Mutating a nanobody against an archaeal Lrp/AsnC regulator

The target is an archaeal Lrp/AsnC family transcriptional regulator, possibly a single domain of it.

Target sequence: MITCYVLINVESKHEEQVFKELYALKEVEGIQEVFGQYDIIIKTSAENITTLRKQVIEKIRGVRGVLHSTTLITAEGGR

Starting nanobody, numbered sequentially along the chain: QVKLEESGGGLVQAGGSLRLSCAASERAFRTNPMAWFRQAPGAEREFVAVIMAKTKVTYYADSVKGRFTISRDNAKVTVYLQMNNLKREDTAVYFCAVILFVPPEIRAEDADYWGQGTQVTVSS

Predicted starting complex, target first:
């Protein structure tokens, strides 16, 4: 299981609609609004990177008004 | 530290209204979702309403939709719960809370900080 955080930029005037659509996704384990360079952070998990890309990132980027997303994958404990 | 102080509870007749307030520390209020929960005697603490910090998007438990309104005032660092058309089933201790990451189904264990609670009693 890979835990990741998705940092999202939202198109102006779409903030409320994007938030609501993202919050409704089954893959969202937690959502938070942020101030600054990004607008929304989503916490999610997937079994592997392929599943993450196909089943989570594509759904997030498919929401109308999502301009960009950057995915931060938690490093699995090496040290 | 995060501090949350509820006020505005009391005794009210069924069909009446009350407005609860929660004074919060600026850090807790400014950037985080704020929520109300309630606990009836002998019951588990249950979610009532949440309001987001930036968009002000709100969500409500089905049992209170259309009767309760959550709002926030950044200038006063206060979150409110306007309760209209109160029913006996609304009798509970009401708690203000902060939730750092909002899950799709909001439960008491999802809240990160709690107030002390204020009693609301609906008679007749």

All structures and binding changes described here come from computation, and none has been observed experimentally.

Problem: Binder R30 in CDR1 has no steady contact, while F101 in CDR3 rests against target Y5, G30, I31, Q32, I41 and K43. What do R30H and F101G do?

Solution: The predicted effect is negative, so the starting design remains the parent sequence. H30 only grazes target F35, and G101 hardly reaches I31 and Q32. Removing the ring probably leaves a largely nonpolar patch uncovered.

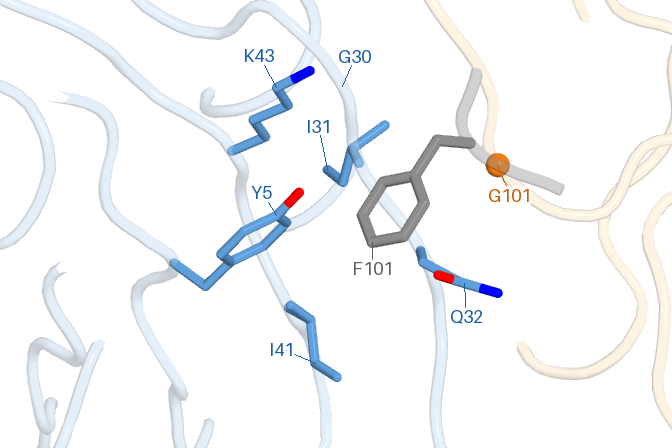
F101G beside target Y5, G30, I31, Q32, I41 and K43, with the old side chain gray, the new one orange and target residues blue. These views use one predicted model apiece and draw its polar contacts as dashes; the text follows the consensus of the predictions, so the two can differ.

Problem: Binder V57 in CDR2 lies against target helix residues E16, F19 and K20. How does V57I fare alongside F101L, which replaces the ring on the strand patch?

Solution: This design is a better predicted binder and becomes the parent sequence. I57 keeps the same neighbors, and L101 covers target G30, I31 and K43. Binder N32 and the L100 backbone gain hydrogen bonds to target Q32, and P33 settles against it. The aliphatic pair may fit more closely, though neither mutation is tested alone.

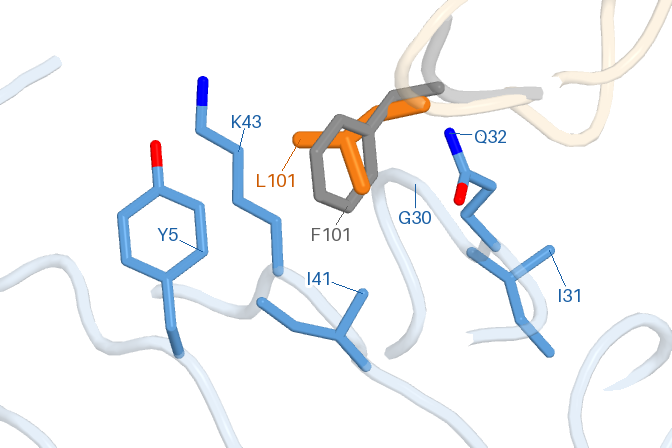
F101L with target Y5, G30, I31, Q32, I41 and K43.

Problem: Binder P33 in CDR1 touches target Q32, and L101 contacts target G30, I31 and K43. What follows from P33L with L101Y?

Solution: The pair is predicted to be strongly deleterious, and no reliable complex emerges. Losing proline may loosen CDR1, or tyrosine's hydroxyl may fit poorly where phenylalanine was accommodated.

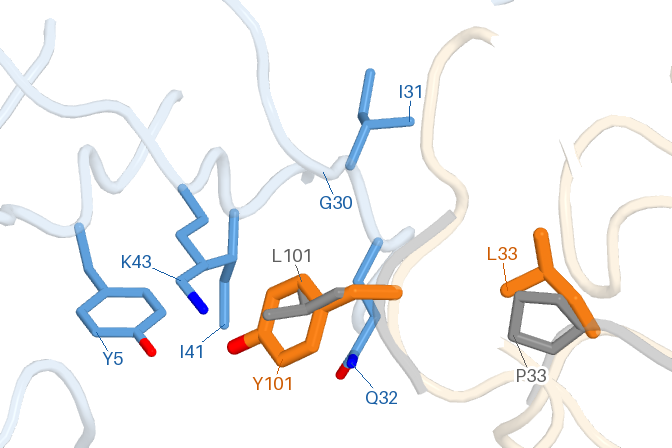
L101Y and P33L near target Y5, G30, I31, Q32, I41 and K43.

Problem: Binder T31 leans on target F35. K54 in CDR2 contacts target E33 and F35, hydrogen-bonds to the V34 backbone and forms a salt bridge with D39. What about T31I and K54Y?

Solution: By the model, this design is far less likely to bind. I31 merely brushes target Q32, and Y54 retains only packing and a backbone hydrogen bond with E33. A neutral ring cannot replace the salt bridge, which plausibly explains part of the loss.

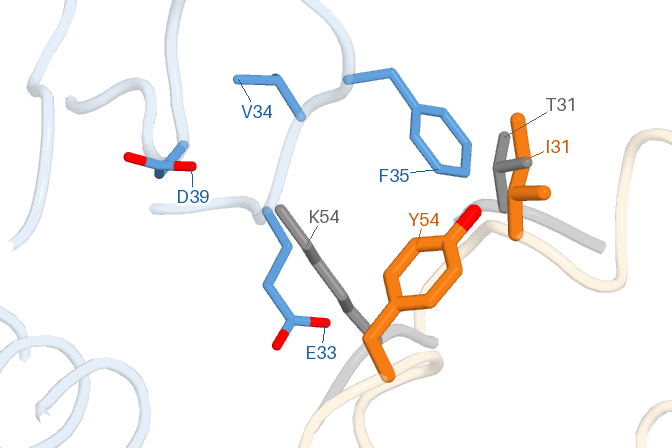
K54Y and T31I with target E33, V34, F35 and D39.

Problem: Binder T31 touches target F35, Y59 lies on target Y23, the L100 backbone bonds to target Q32, and L101 covers the strand patch. How do T31S, Y59W, L100M and L101K perform?

Solution: The predicted effect is strongly negative, with no dependable binding arrangement. One suspect is K101, which would put a positive charge near target K43.

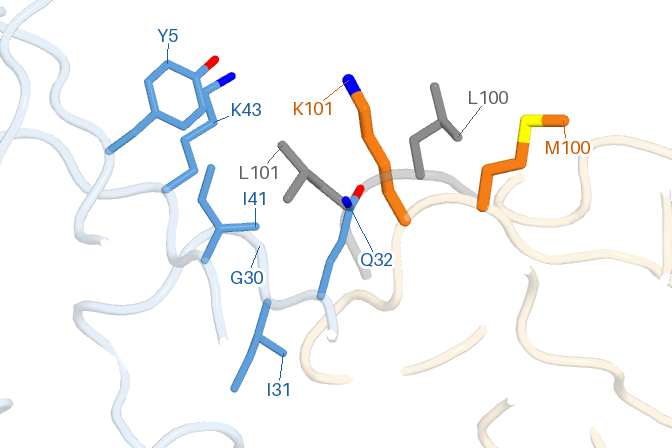
L101K and L100M beside target Y5, G30, I31, Q32, I41 and K43.

Problem: Binder T55 touches target E15 and hydrogen-bonds to E33 through both backbone and side chain. T31, K54 and Y59 meet target F35, D39 and Y23, respectively. What happens with T31I, K54Y, T55P and Y59F?

Solution: The set is predicted to be very harmful, and its placement is uncertain. It repeats the unfavorable T31I and K54Y pair, and proline also lacks the amide hydrogen and hydroxyl that threonine offers target E33.

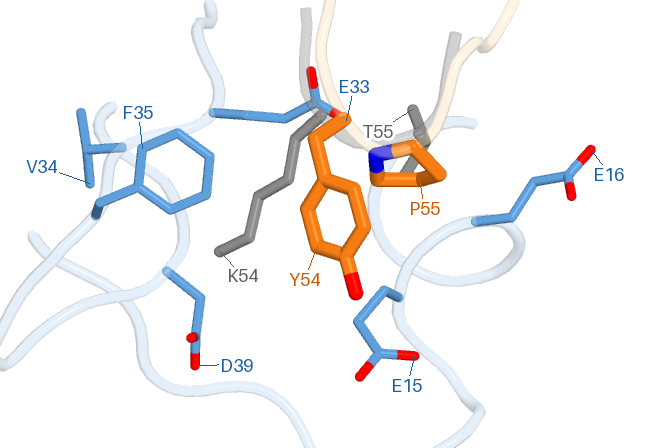
K54Y and T55P with target E15, E16, E33, V34, F35 and D39.

Problem: Binder I57 sits against the target helix. V102 touches target Y23 and pairs backbone to backbone with I31. What is the effect of I57Q and V102R?

Solution: The result is a much poorer predicted binder with no trustworthy complex. Both mutations put polar groups where hydrocarbon met aromatic rings, target F19 and Y23, which may be costly.

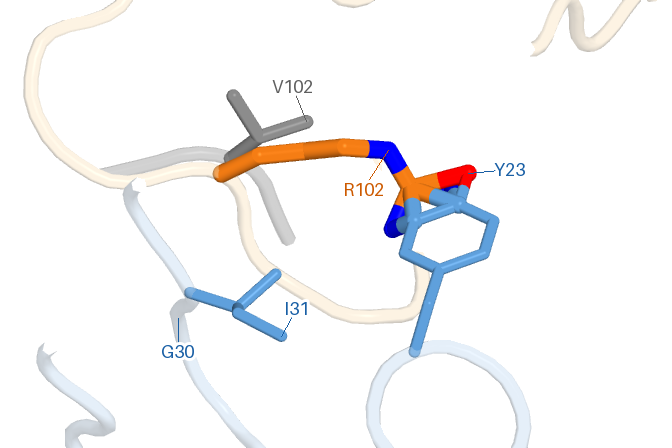
V102R near target Y23, G30 and I31.

Problem: Binder P33 and L100 contact target Q32, I57 meets the helix, and the P103 backbone bonds to target Y23. How does the nanobody respond to P33V, I57M, L100G and P103H?

Solution: Binding is predicted to suffer greatly, and the model cannot settle on a complex. Removing prolines and adding glycine could make the loops too flexible, but the cause is unresolved.

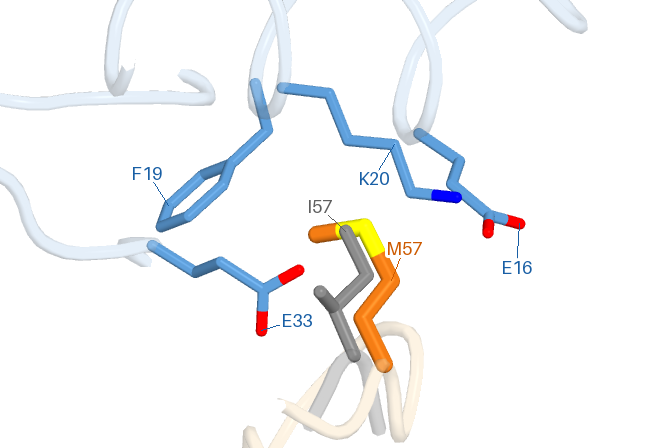
I57M with target E16, F19, K20 and E33.

Problem: Binder I57 contacts target E16, F19 and K20, whereas I99 only skims target Q32. What comes of I57F and I99F?

Solution: These mutations are predicted to be highly deleterious, leaving no credible docked structure. A ring may be too bulky against the helix, or F99 may disturb the base of CDR3.

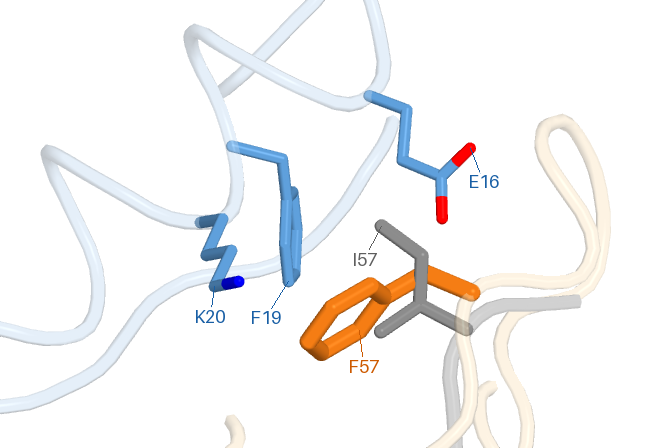
I57F beside target E16, F19 and K20.

Problem: Binder P33 rests on target Q32, and A53 lightly touches target E33. What do P33S and A53R change?

Solution: The pair is predicted to be neutral, and the parent sequence stays. S33 hydrogen-bonds to target Q32, while R53 reaches F35 and bonds to E33 through its backbone. Binder T55 and I99 also gain contacts, but T31 loses target F35 and N32 loses its bond to Q32, so the changes seem to cancel.

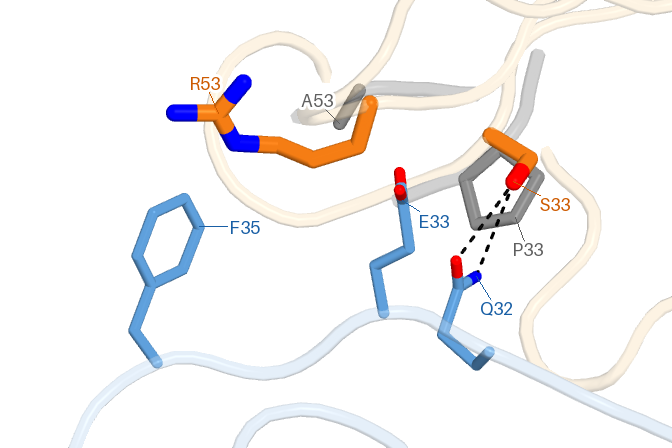
A53R and P33S with target Q32, E33 and F35.

Problem: Binder A53 lies at the edge of target E33, to which the T55 hydroxyl bonds. How do A53V and T55I fare?

Solution: This design is less likely to bind, by the model. Both new residues make backbone bonds to target E33, and I55 spreads across E15, E16 and F19. However, the hydroxyl bond, the binder's T31 contact and its K54 salt bridge all disappear. Extra packing apparently cannot repay those losses.

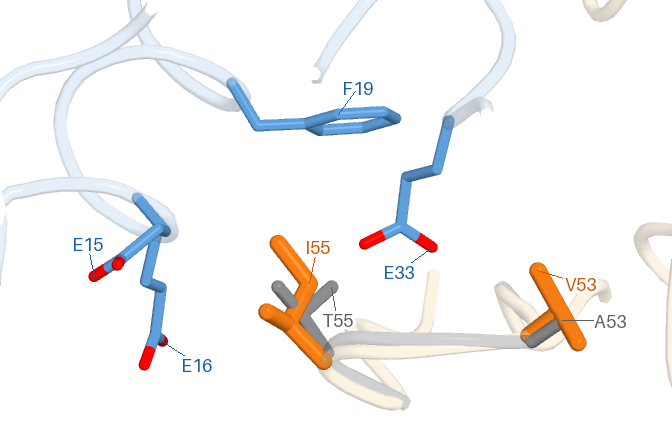
T55I and A53V near target E15, E16, F19 and E33.

Problem: Binder Y59 lies on target Y23, and P104 in CDR3 touches target E29. What results from Y59L and P104E?

Solution: The predicted effect is sharply negative, and no convincing complex forms. Target E29 may repel the new glutamate, and leucine gives up an aromatic contact.

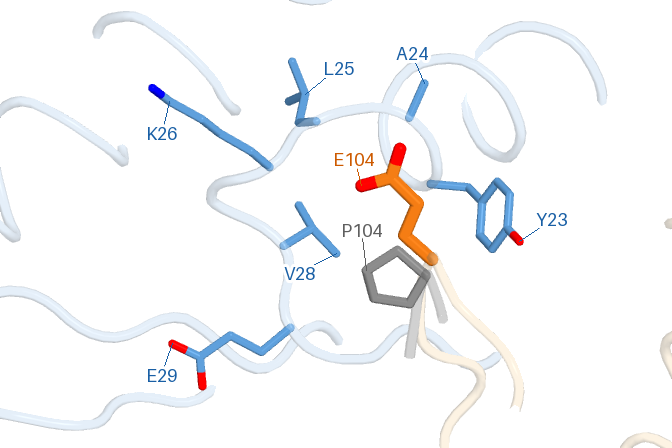
P104E with target Y23, A24, L25, K26, V28 and E29.

Problem: Binder N32 bonds to target Q32, T55 bonds to target E33, and Y59 and P103 both contact target Y23. What about N32S, T55S, Y59K and P103K?

Solution: This is a far poorer predicted binder whose position on the target is unclear. Changing both partners of target Y23 to lysine may contribute, though no mutation can be singled out.

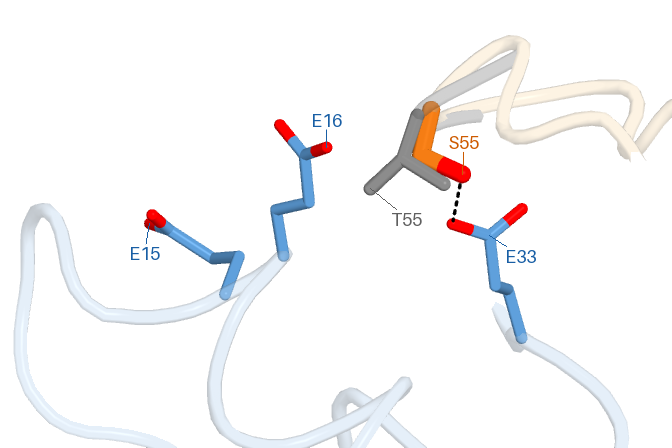
T55S beside target E15, E16 and E33.

Problem: Binder N32 hydrogen-bonds to target Q32, and K54 pairs with target D39. How do N32Y and K54R affect the design?

Solution: Together they are predicted to be harmful. R54 keeps the salt bridge and adds a bond to the target D39 backbone, but Y32 only presses against Q32, and binder T31 leaves target F35. The CDR1 losses look the likelier cause.

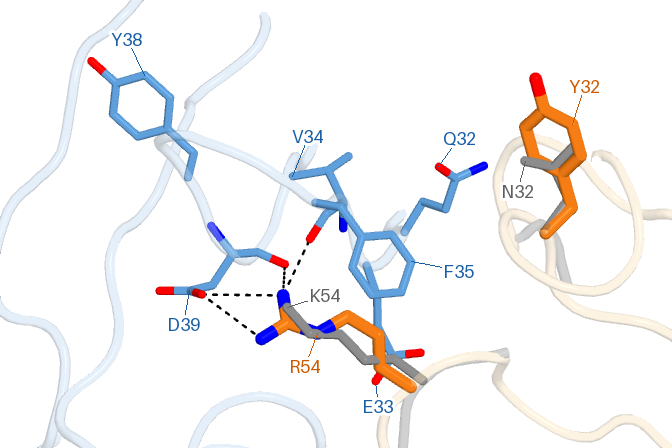
K54R and N32Y with target Q32, E33, V34, F35, Y38 and D39.

Problem: Binder I57 meets the target helix, while L100, P103 and P104 contact target Q32, Y23 and E29, respectively. What do I57T, L100V, P103L and P104F do?

Solution: The model finds binding much less likely and gives no firm placement. Threonine offers target F19 less nonpolar surface, and replacing both prolines could reshape CDR3.

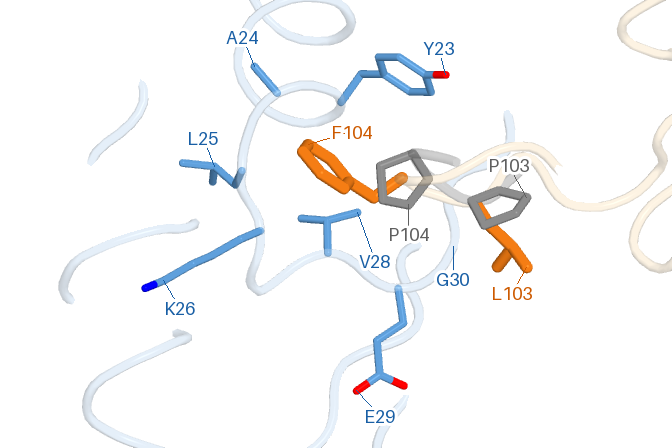
P104F and P103L near target Y23, A24, L25, K26, V28, E29 and G30.

Problem: The binder's L100 backbone bonds to target Q32, and P104 rests on target E29. What happens with L100K and P104K?

Solution: The pair is predicted to be beneficial, making this the new parent sequence. K104 lies against target Y23 and hydrogen-bonds to the backbone of Y23, A24 and L25. K100 just grazes target I31 and Q32, and binder N32 and P33 lose their Q32 contacts. K104 probably drives the gain, since a positive charge suits the exposed carbonyls at a helix end, as glutamate and phenylalanine would not.

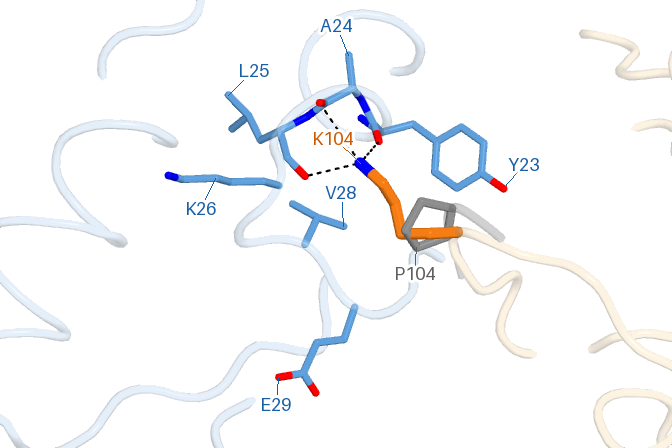
P104K with target Y23, A24, L25, K26, V28 and E29.

Problem: Binder Y59 sits on target Y23, and K100 makes only faint contact with target I31 and Q32. How do Y59K and K100I compare with the parent sequence?

Solution: The design is a poorer predicted binder and is set aside. K59 still touches target Y23, while the I100 backbone and binder P33 recover contacts with target Q32. Those gains may not offset the loss of tyrosine's broad ring.

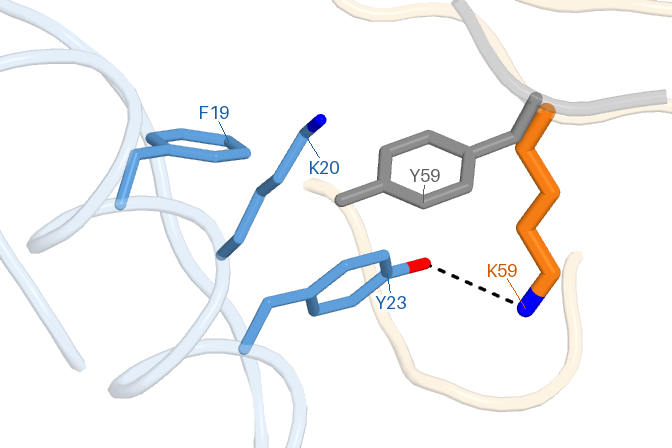
Y59K beside target F19, K20 and Y23.

Problem: Binder A53 and P103 make backbone bonds to target E33 and Y23, respectively, K54 pairs with target D39, and L101 covers the strand patch. What follows from A53G, K54R, L101M and P103F?

Solution: The combination is predicted to be helpful and becomes the parent sequence. G53 and F103 preserve the backbone bonds, R54 adds one to target D39, M101 extends to target Y5 and Q32, and F103 lies against target G30 and R79. Binder K104 gains a bond to target V28 and E105 to target R79, although binder R107 now sits near that like charge. Broader coverage may explain the gain, but no mutation can claim it alone.

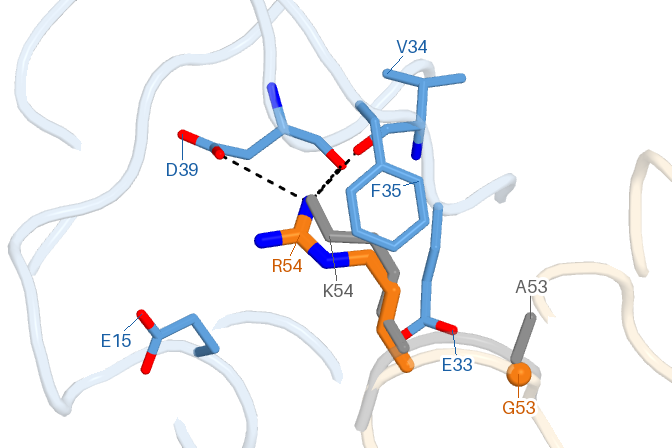
K54R and A53G with target E15, E33, V34, F35 and D39.

Problem: Binder V102 contacts target Y23 and the I31 backbone, and R107 lies against the similarly charged target R79. What do V102L and R107G bring?

Solution: They are predicted to be harmless but no improvement, so the parent sequence stands. L102 keeps its contacts and adds packing with target I31. G107 has no steady contact, and binder E105 loses its bond to target R79, perhaps offsetting any relief from repulsion.

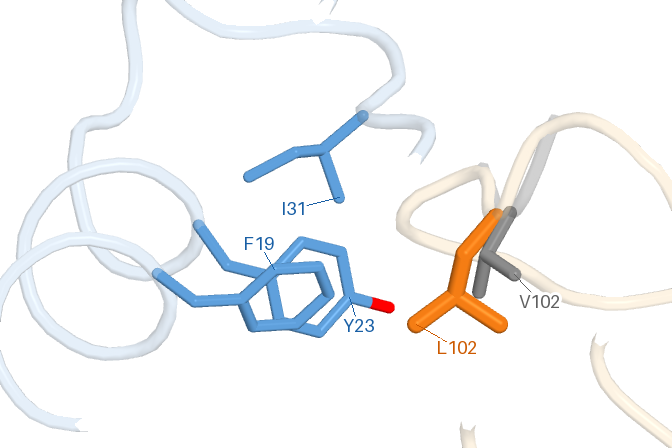
V102L near target F19, Y23 and I31.

The best design carries A53G, K54R, V57I, L100K, F101M, P103F and P104K. It is a far better predicted binder than the start, with a confidently modelled interface.

Its sequence is: QVKLEESGGGLVQAGGSLRLSCAASERAFRTNPMAWFRQAPGAEREFVAVIMGRTKITYYADSVKGRFTISRDNAKVTVYLQMNNLKREDTAVYFCAVIKMVFKEIRAEDADYWGQGTQVTVSS

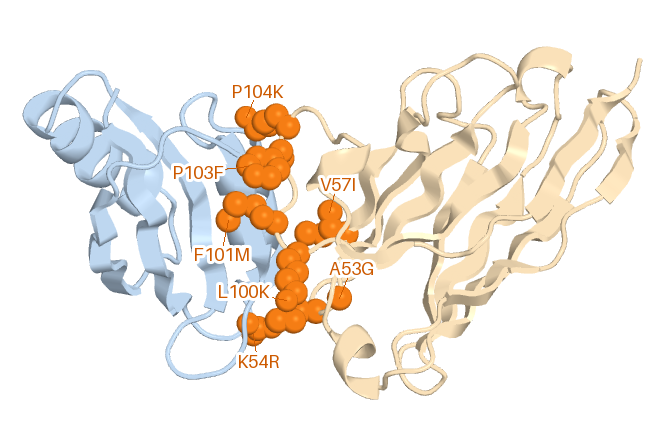
The whole final complex, with the target pale blue, the binder pale orange and side chains that differ from the start as orange spheres.

In CDR2, the predictions favor a positive residue at binder position 54 for target D39, threonine at 55 for target E33, isoleucine at 57 against target F19, and tyrosine at 59 on target Y23. In CDR3, they favor methionine or leucine at 101 over target G30 and I31, valine or leucine at 102 with its backbone paired to target I31, and lysine at 104 at the helix end. Phenylalanine at 103 can extend the interface to target R79.

They disfavor designs that remove the charge at binder position 54 or the hydroxyl at 55, put polar or bulky groups at 57, replace Y59, place glycine, tyrosine or lysine at 101, or make 104 acidic. Because mutations always come in groups here, each of these preferences is an inference.